Client: My target is a GCN5-related N-acetyltransferase from Photobacterium leiognathi: MIKECEAMVSRPYLLCFKSDDSKYVVKGYYTLGSHSLEKVELRGNTKRNCPYKSAPAIIIGKLAVCESVQGQKLGMRLLSHAIKTSHAASKAVGVYALVLHARKGTESFYEQAGWIRGKFDDSLFIYPLKQYENEMKKLYLSRL

The starting design is a 63-residue minibinder: DESYREESLFNPEEEKDKDFRVSAYEKDGYLIVKLRVRKKGGKEWTEQKAKFKFLYSSPYDYV

Structure prediction before any mutation:
């Protein structure tokens, strides 16, 4: 079996507490890979502004956090980091959105995080990278 | 008291002074992550496993 990161189909990201030079306590994990987003899954201006039938996307392949009571906060931190990382990657290659397939029972977590549910695939959640840019612009203006 | 303990969110493949090997698999609705770390040029691996409640999955992206 070829591991996903060795085949260059996935990049892992770790949230760790580092207690000494080689001792890491892993608190969270996610992966990023490339994906294709079907325009028909989009709505409103995001759909109208999409120039392709199948748009380039980045996918979160897995995302997990520890079971502690802080797990939802860590999940939001991982999502925020994934969005920022994907936005940075989009400056080198075209990427329209970050996407994922939610497990049953986790849908409200993504909706509360500002992700858009796919129109036809009930498990699909979409975070347009333009949405990230708009949110960063709002934060900048609120500091003035 | 762990006031100086460093929290880090990073891509282990980009680290320059250490080797990391990360693997993950699903078992019983959980994600098991195995992390191995060694100093560059060293031979001895430090290993740990972490077990996570699996919040997200992309069942269509893995074989």

How does it sit?

Consultant: All structures and binding effects here are computed, not measured. The binder's first strand pairs with the target backbone at L14, C16 and K18. Its second and third strands cover target L14, Y24, V26 and Y29, and its fourth runs alongside target L63 to E67.

Client: The first mutant is Y62F, in the binder's tail, where the tyrosine rests against target E4. Does it weaken or strengthen binding?

Consultant: Neither; predicted binding is steady. The phenylalanine only grazes target I2, so the E4 contact seems dispensable. The start remains the running best.

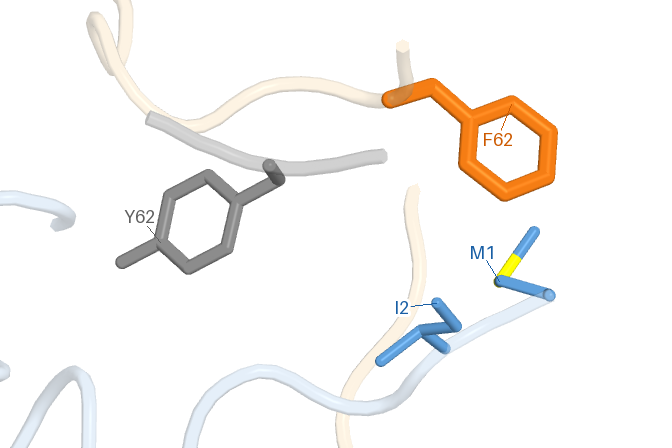
Y62F near target M1 and I2, with the old binder overlaid on the new pose, the old side chain gray, the new one orange and target residues blue. Here and below, any dashes link polar atoms that lie close in one sampled model; the discussion ignores those that don't recur across predictions.

Client: Binder V37, on the third strand, touches target Y24. Is binding lower or higher after V37Y?

Consultant: Essentially the same, as modelled. The tyrosine keeps that contact and hydrogen-bonds to the target backbone at S22 and Y24, perhaps merely replacing bonds to water. V37 stays.

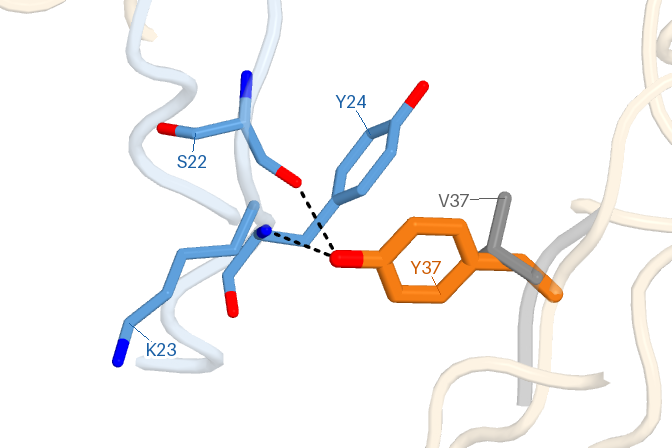
V37Y beside target S22, K23 and Y24.

Client: On the fourth strand, binder F52 lies against target V26 to G28 and A64 to C66. Does F52L raise, lower or preserve binding?

Consultant: It raises predicted binding and becomes the running best. Leucine trades target V26 for Y29 and keeps the other contacts. A smaller, flexible hydrophobic side chain may fit between these two target segments better than a flat ring.

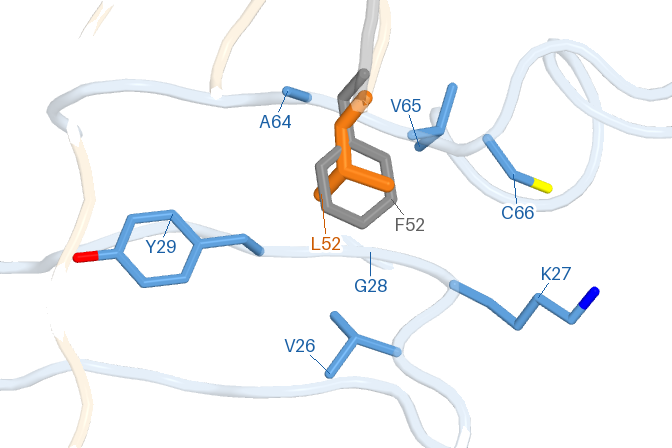
F52L among target V26 to Y29 and A64 to C66.

Client: Binder Y4, in a loop, just brushes target K18 and S19. Tell me plainly whether Y4K helps or harms.

Consultant: Neither, really, in the prediction. The lysine finds no lasting partner, which suggests a peripheral position. The change is left out.

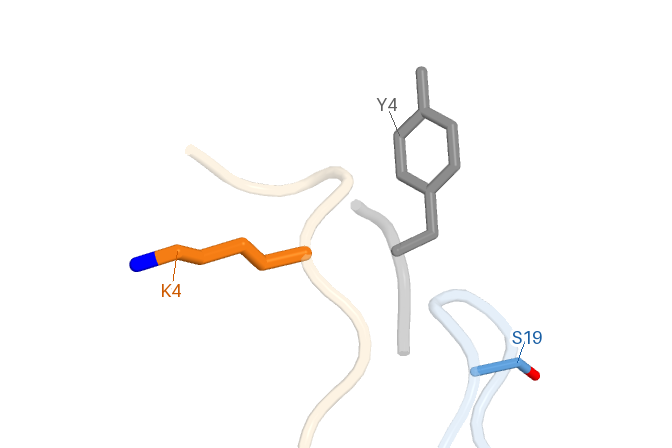
Y4K near target S19.

Client: Binder Y60, in the tail, has no stable target contact. What is the expected outcome of Y60R?

Consultant: Probably unchanged binding. The modelled arginine only skims target K62 and H101, neither of which offers an opposite charge. Y60 stays.

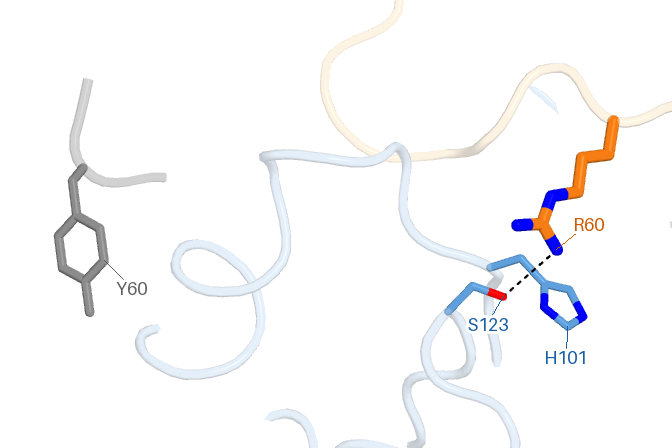
Y60R near target H101 and S123, with the old binder overlaid on the new pose.

Client: Binder F10, on the first strand, bonds to the backbone of target L14 and touches L14, C16 and Y24. Binder L52 spans target K27 to Y29 and A64 to C66. Could F10L with L52V give a tighter hold?

Consultant: No, a looser hold is predicted, and both are dropped. Binder L10 keeps the same partners, but V52 reaches only target V65 and C66. Valine may be too short, though neither change is tested alone.

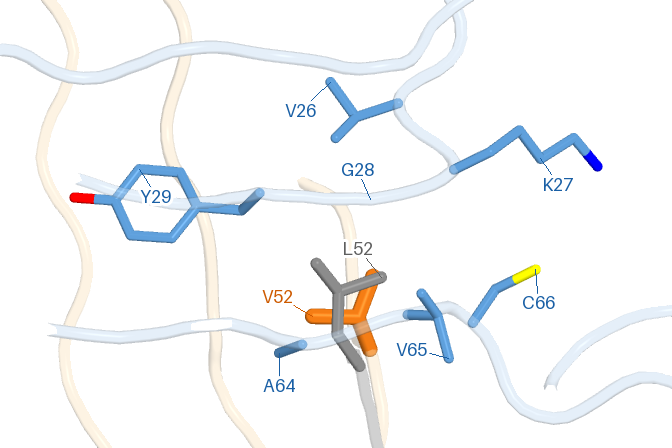
L52V among target V26 to Y29 and A64 to C66.

Client: Does F10Y, adding a hydroxyl to that ring against target L14, C16 and Y24, weaken or strengthen binding?

Consultant: Neither; computed binding holds steady. The tyrosine has no stable target contact, while binder E15 gains a salt bridge to target K18 and a hydrogen bond to Y24. Those might compensate, but the contacts don't clearly explain it. F10 stays.

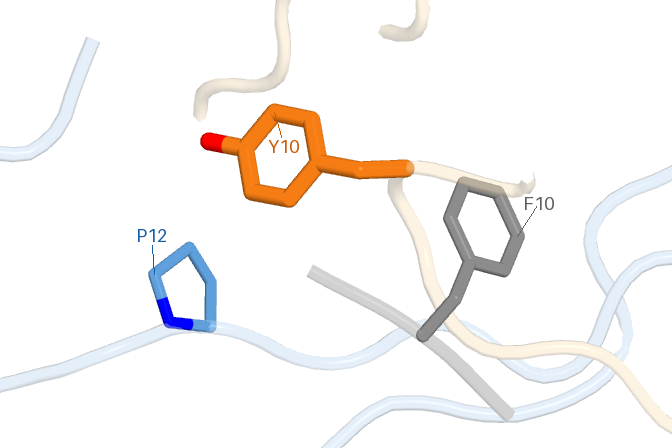
F10Y near target P12, with the old binder overlaid on the new pose.

Client: Binder L52 sits by target G28 and A64, and F54, on the same strand, touches target K62 and R103. Is binding lower or higher after L52F with F54I?

Consultant: Lower, by prediction, so neither is kept. The restored ring again contacts target V26 instead of Y29, and the isoleucine touches only R103. Binder K53 and L55 lose backbone bonds to target V65 and L63. Undoing F52L plausibly contributes; the share of F54I is unknown.

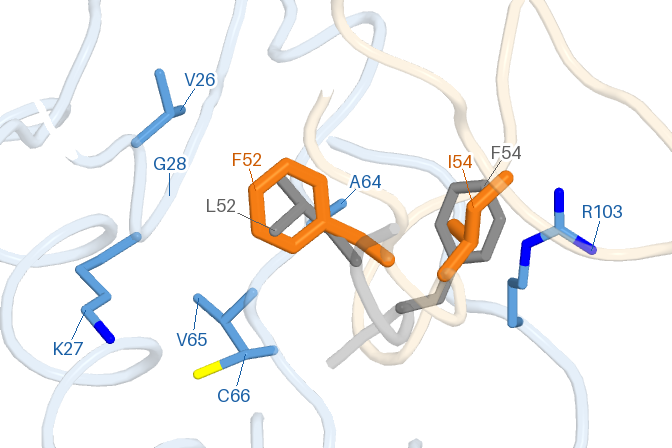
L52F and F54I with target V26 to G28, A64 to C66 and R103.

Client: Binder P59, in the tail, grazes target Q72. Does P59W raise, lower or preserve binding?

Consultant: It preserves predicted binding. Tryptophan only brushes target K62 and H101, apparently finding no pocket for its large ring. P59 stays.

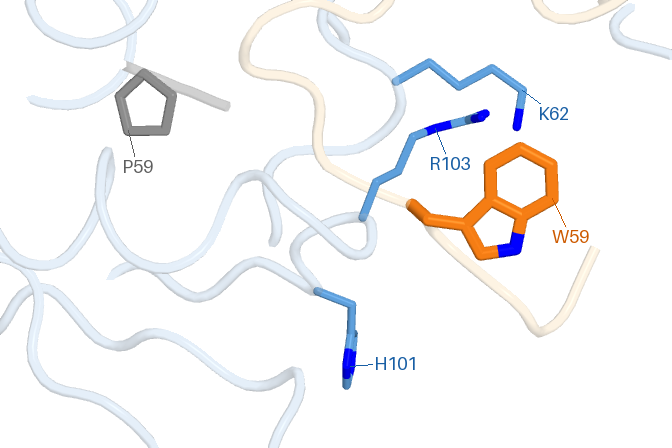
P59W near target K62, H101 and R103, with the old binder overlaid on the new pose.

Client: Binder loop residue E13 forms a salt bridge with target R11 and touches P12. Does E13W help or harm?

Consultant: Neither, as modelled. Tryptophan lies against target M8 and R11, so packing may make up for the lost charge pair. It isn't carried forward.

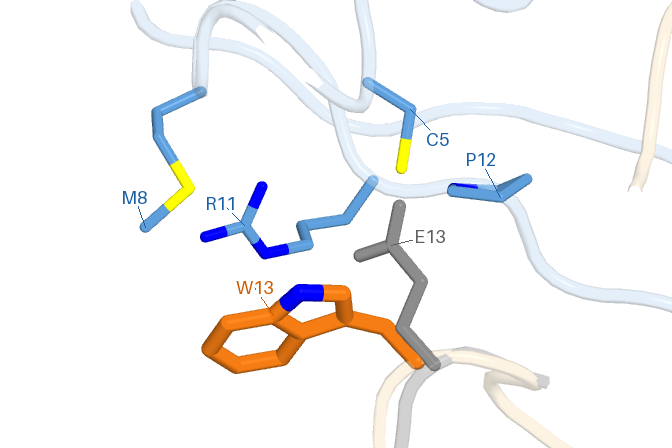
E13W with target C5, M8, R11 and P12.

Client: Binder E7, on the first strand, touches target L15 and F17 and pairs with the charge of R77. What should I expect from E7A?

Consultant: Binding is expected to be unchanged. Alanine still meets target L15 and F17, suggesting that the salt bridge adds little. E7 stays.

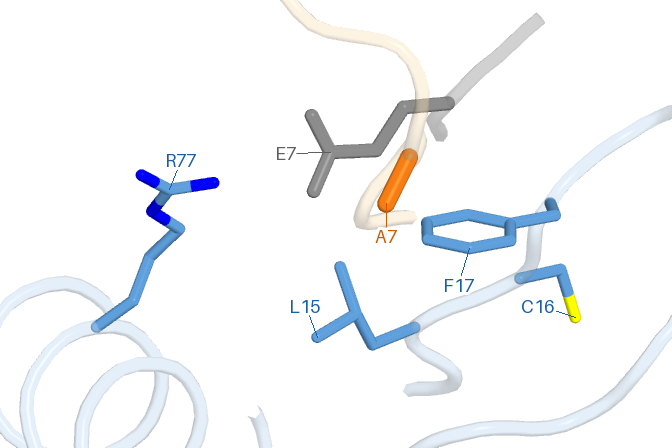
E7A beside target L15, C16, F17 and R77.

Client: Binder Y30, on the third strand, leans on target E67 and hydrogen-bonds to it. Could Y30L tighten the hold?

Consultant: No, the predicted hold stays similar. Leucine loses that contact, while binder A24 gains a backbone bond to target M1, possibly offsetting it. Y30 stays.

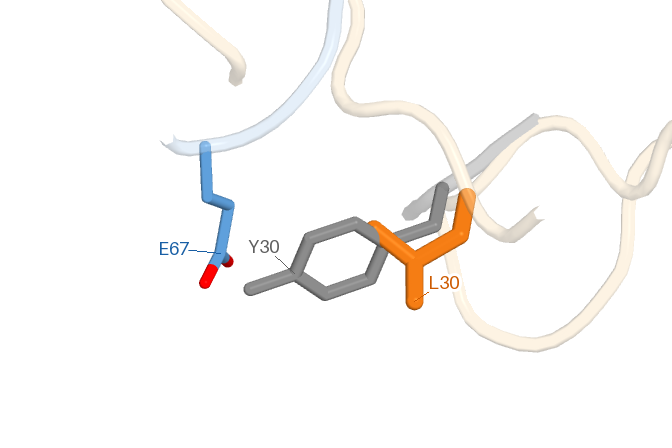
Y30L near target E67.

Client: Binder Q48, on the fourth strand, touches target Y24 and bonds to its backbone. Does Q48Y weaken or strengthen binding?

Consultant: Neither; the prediction is steady. Tyrosine gives up the hydrogen bond and rests on target K23 and Y24, seemingly an even exchange. Q48 stays.

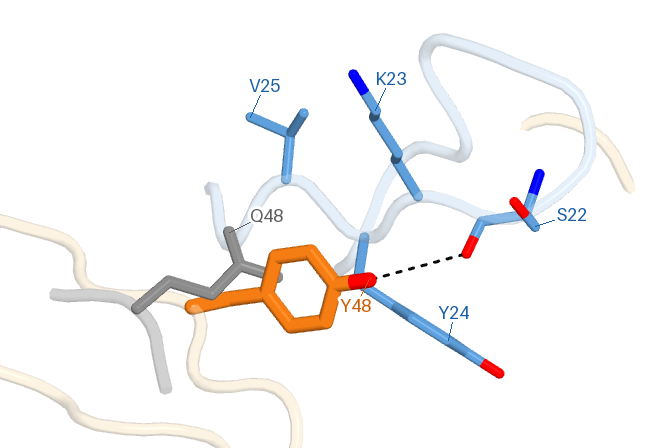
Q48Y alongside target S22 to V25.

Client: Binder E7 contacts target L15, F17 and R77, while binder P59 skims target Q72. Is binding lower or higher after E7D with P59Y?

Consultant: Essentially the same, as computed. The shorter aspartate keeps target F17 and the R77 salt bridge but loses L15, and the tyrosine hardly reaches target G61 and H101. Both positions seem tolerant. The running best still carries only F52L.

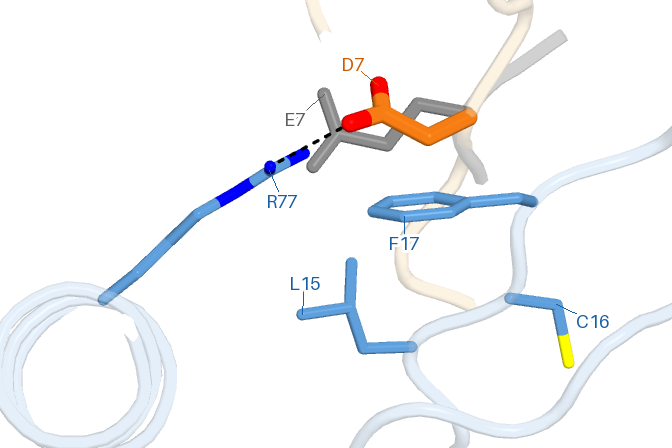
E7D beside target L15, C16, F17 and R77.

Client: On the fourth strand, binder K53 bonds to the backbone of target V65 and touches E67, and binder F54 meets target K62 and R103. Does K53M with F54I raise, lower or preserve binding?

Consultant: It raises predicted binding, and both join the running best. Methionine keeps the lysine's contacts, while isoleucine lightly touches target L63, A64 and R103. Binder E26 gains packing against target K62, and binder Y56 against target I60 and G61. The strand may settle better, but neither change earns the credit alone, and F54I also appears in the less favored pairing with L52F.

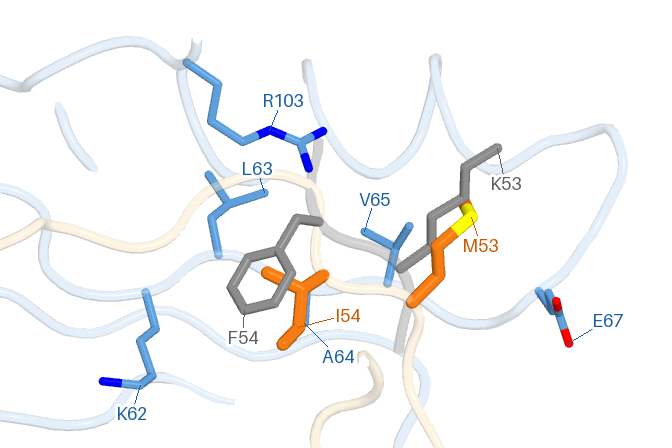
K53M and F54I with target K62 to V65, E67 and R103.

Client: Binder A24, on the second strand, sits against target Y29, and binder Y30 bonds to target E67. Plainly, does A24S with Y30K help or harm?

Consultant: It harms predicted binding greatly, and both are dropped. No reliable pose emerges, so contacts cannot explain it. A polar serine might suit the target's aromatic ring poorly, or lysine might disturb a position that tolerates leucine.

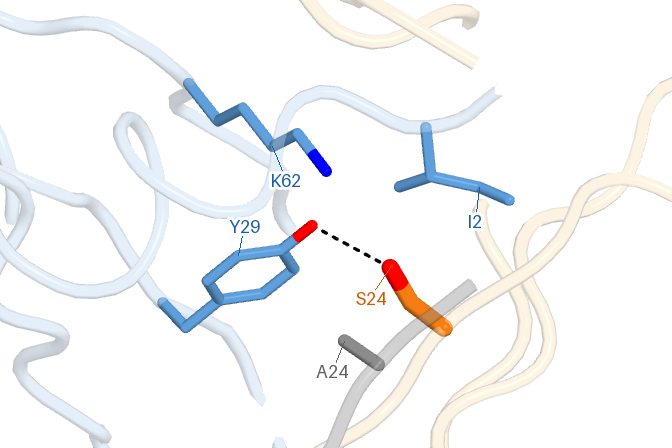
A24S with target I2, Y29 and K62.

Client: In the binder's loops, Y4 brushes target S19 and E13 pairs with target R11. What is the expected outcome of Y4H with E13W?

Consultant: Probably unchanged binding, by prediction. Histidine grazes target D20, and tryptophan lies on target P12, Y13 and L14. Binder L9 replaces S8 as the backbone partner of target C16, suggesting that the first strand can slide at little cost. Neither change is kept.

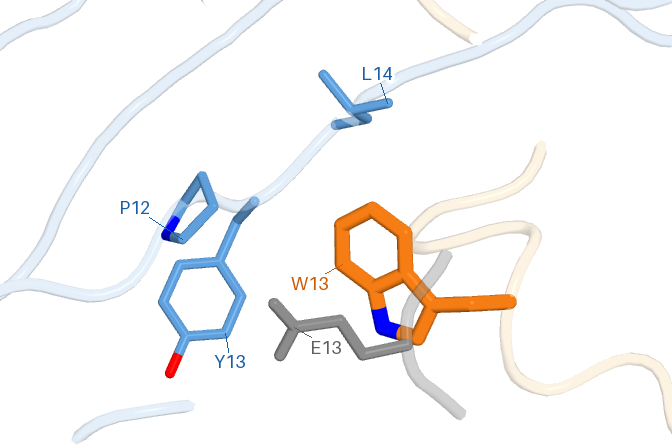
E13W by target P12, Y13 and L14, with the old binder overlaid on the new pose.

Client: Binder Y56, on the fourth strand, contacts target I60 to K62 and L100 to A102. It hydrogen-bonds to the backbone of I60 and H101, and its own backbone pairs with target L63. Could Y56A give a tighter hold?

Consultant: Yes, a tighter hold is predicted, and the change is kept. Alanine retains the L63 bond and touches target L100. Binder E26 gains a salt bridge to target R103, and binder I54 packs against that arginine. Despite its many contacts, the ring may crowd this stretch and keep the strand from seating well.

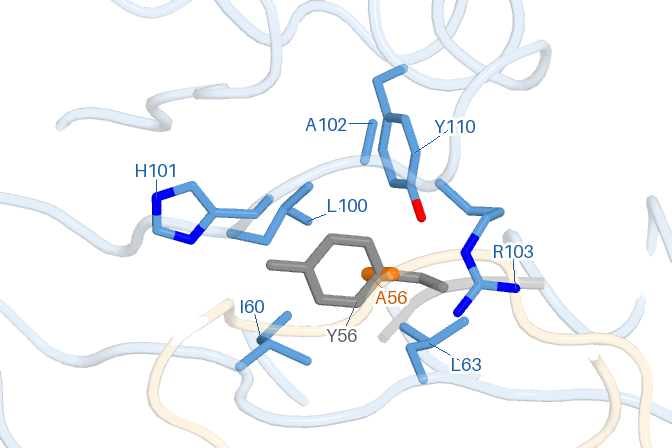
Y56A among target I60, L63, L100 to R103 and Y110.

Client: Which design is best overall?

Consultant: The one carrying F52L, K53M, F54I and Y56A, whose predicted binding is far better than the start's: DESYREESLFNPEEEKDKDFRVSAYEKDGYLIVKLRVRKKGGKEWTEQKAKLMILASSPYDYV

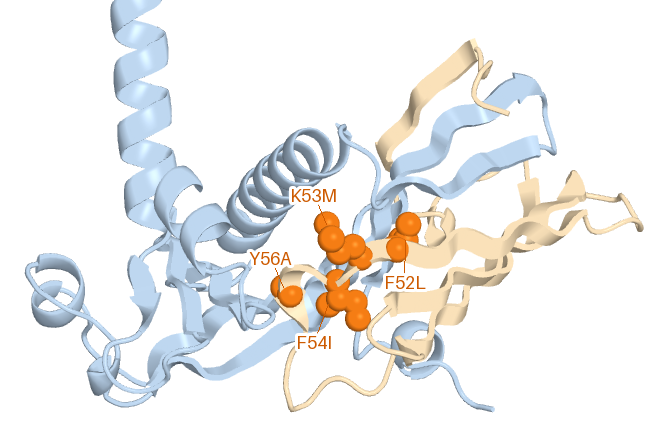
The final complex, with the target pale blue, the binder pale orange and side chains that differ from the start as orange spheres.

Client: What does this target want from a binder?

Consultant: The predictions favor backbone pairing along two edges: the binder's first strand with target L14 to K18, and its fourth strand and tail with target G61, L63, V65, H101 and R103. Between them, hydrophobic binder residues F10, F20, V22, A24, L31, V33, L35 and V37 cover target L14, Y24, V26 and Y29, though most are never varied.

The gains all lie on the binder's fourth strand. The predictions favor medium-sized leucine at 52, aliphatic methionine and isoleucine together at 53 and 54, and small alanine at 56, with binder L55 against target L63, V65 and F109. They disfavor the original aromatic rings at 52 and 56, F10L paired with L52V, and especially A24S paired with Y30K. Extra bulk or charge at the loop positions tried brings no predicted benefit.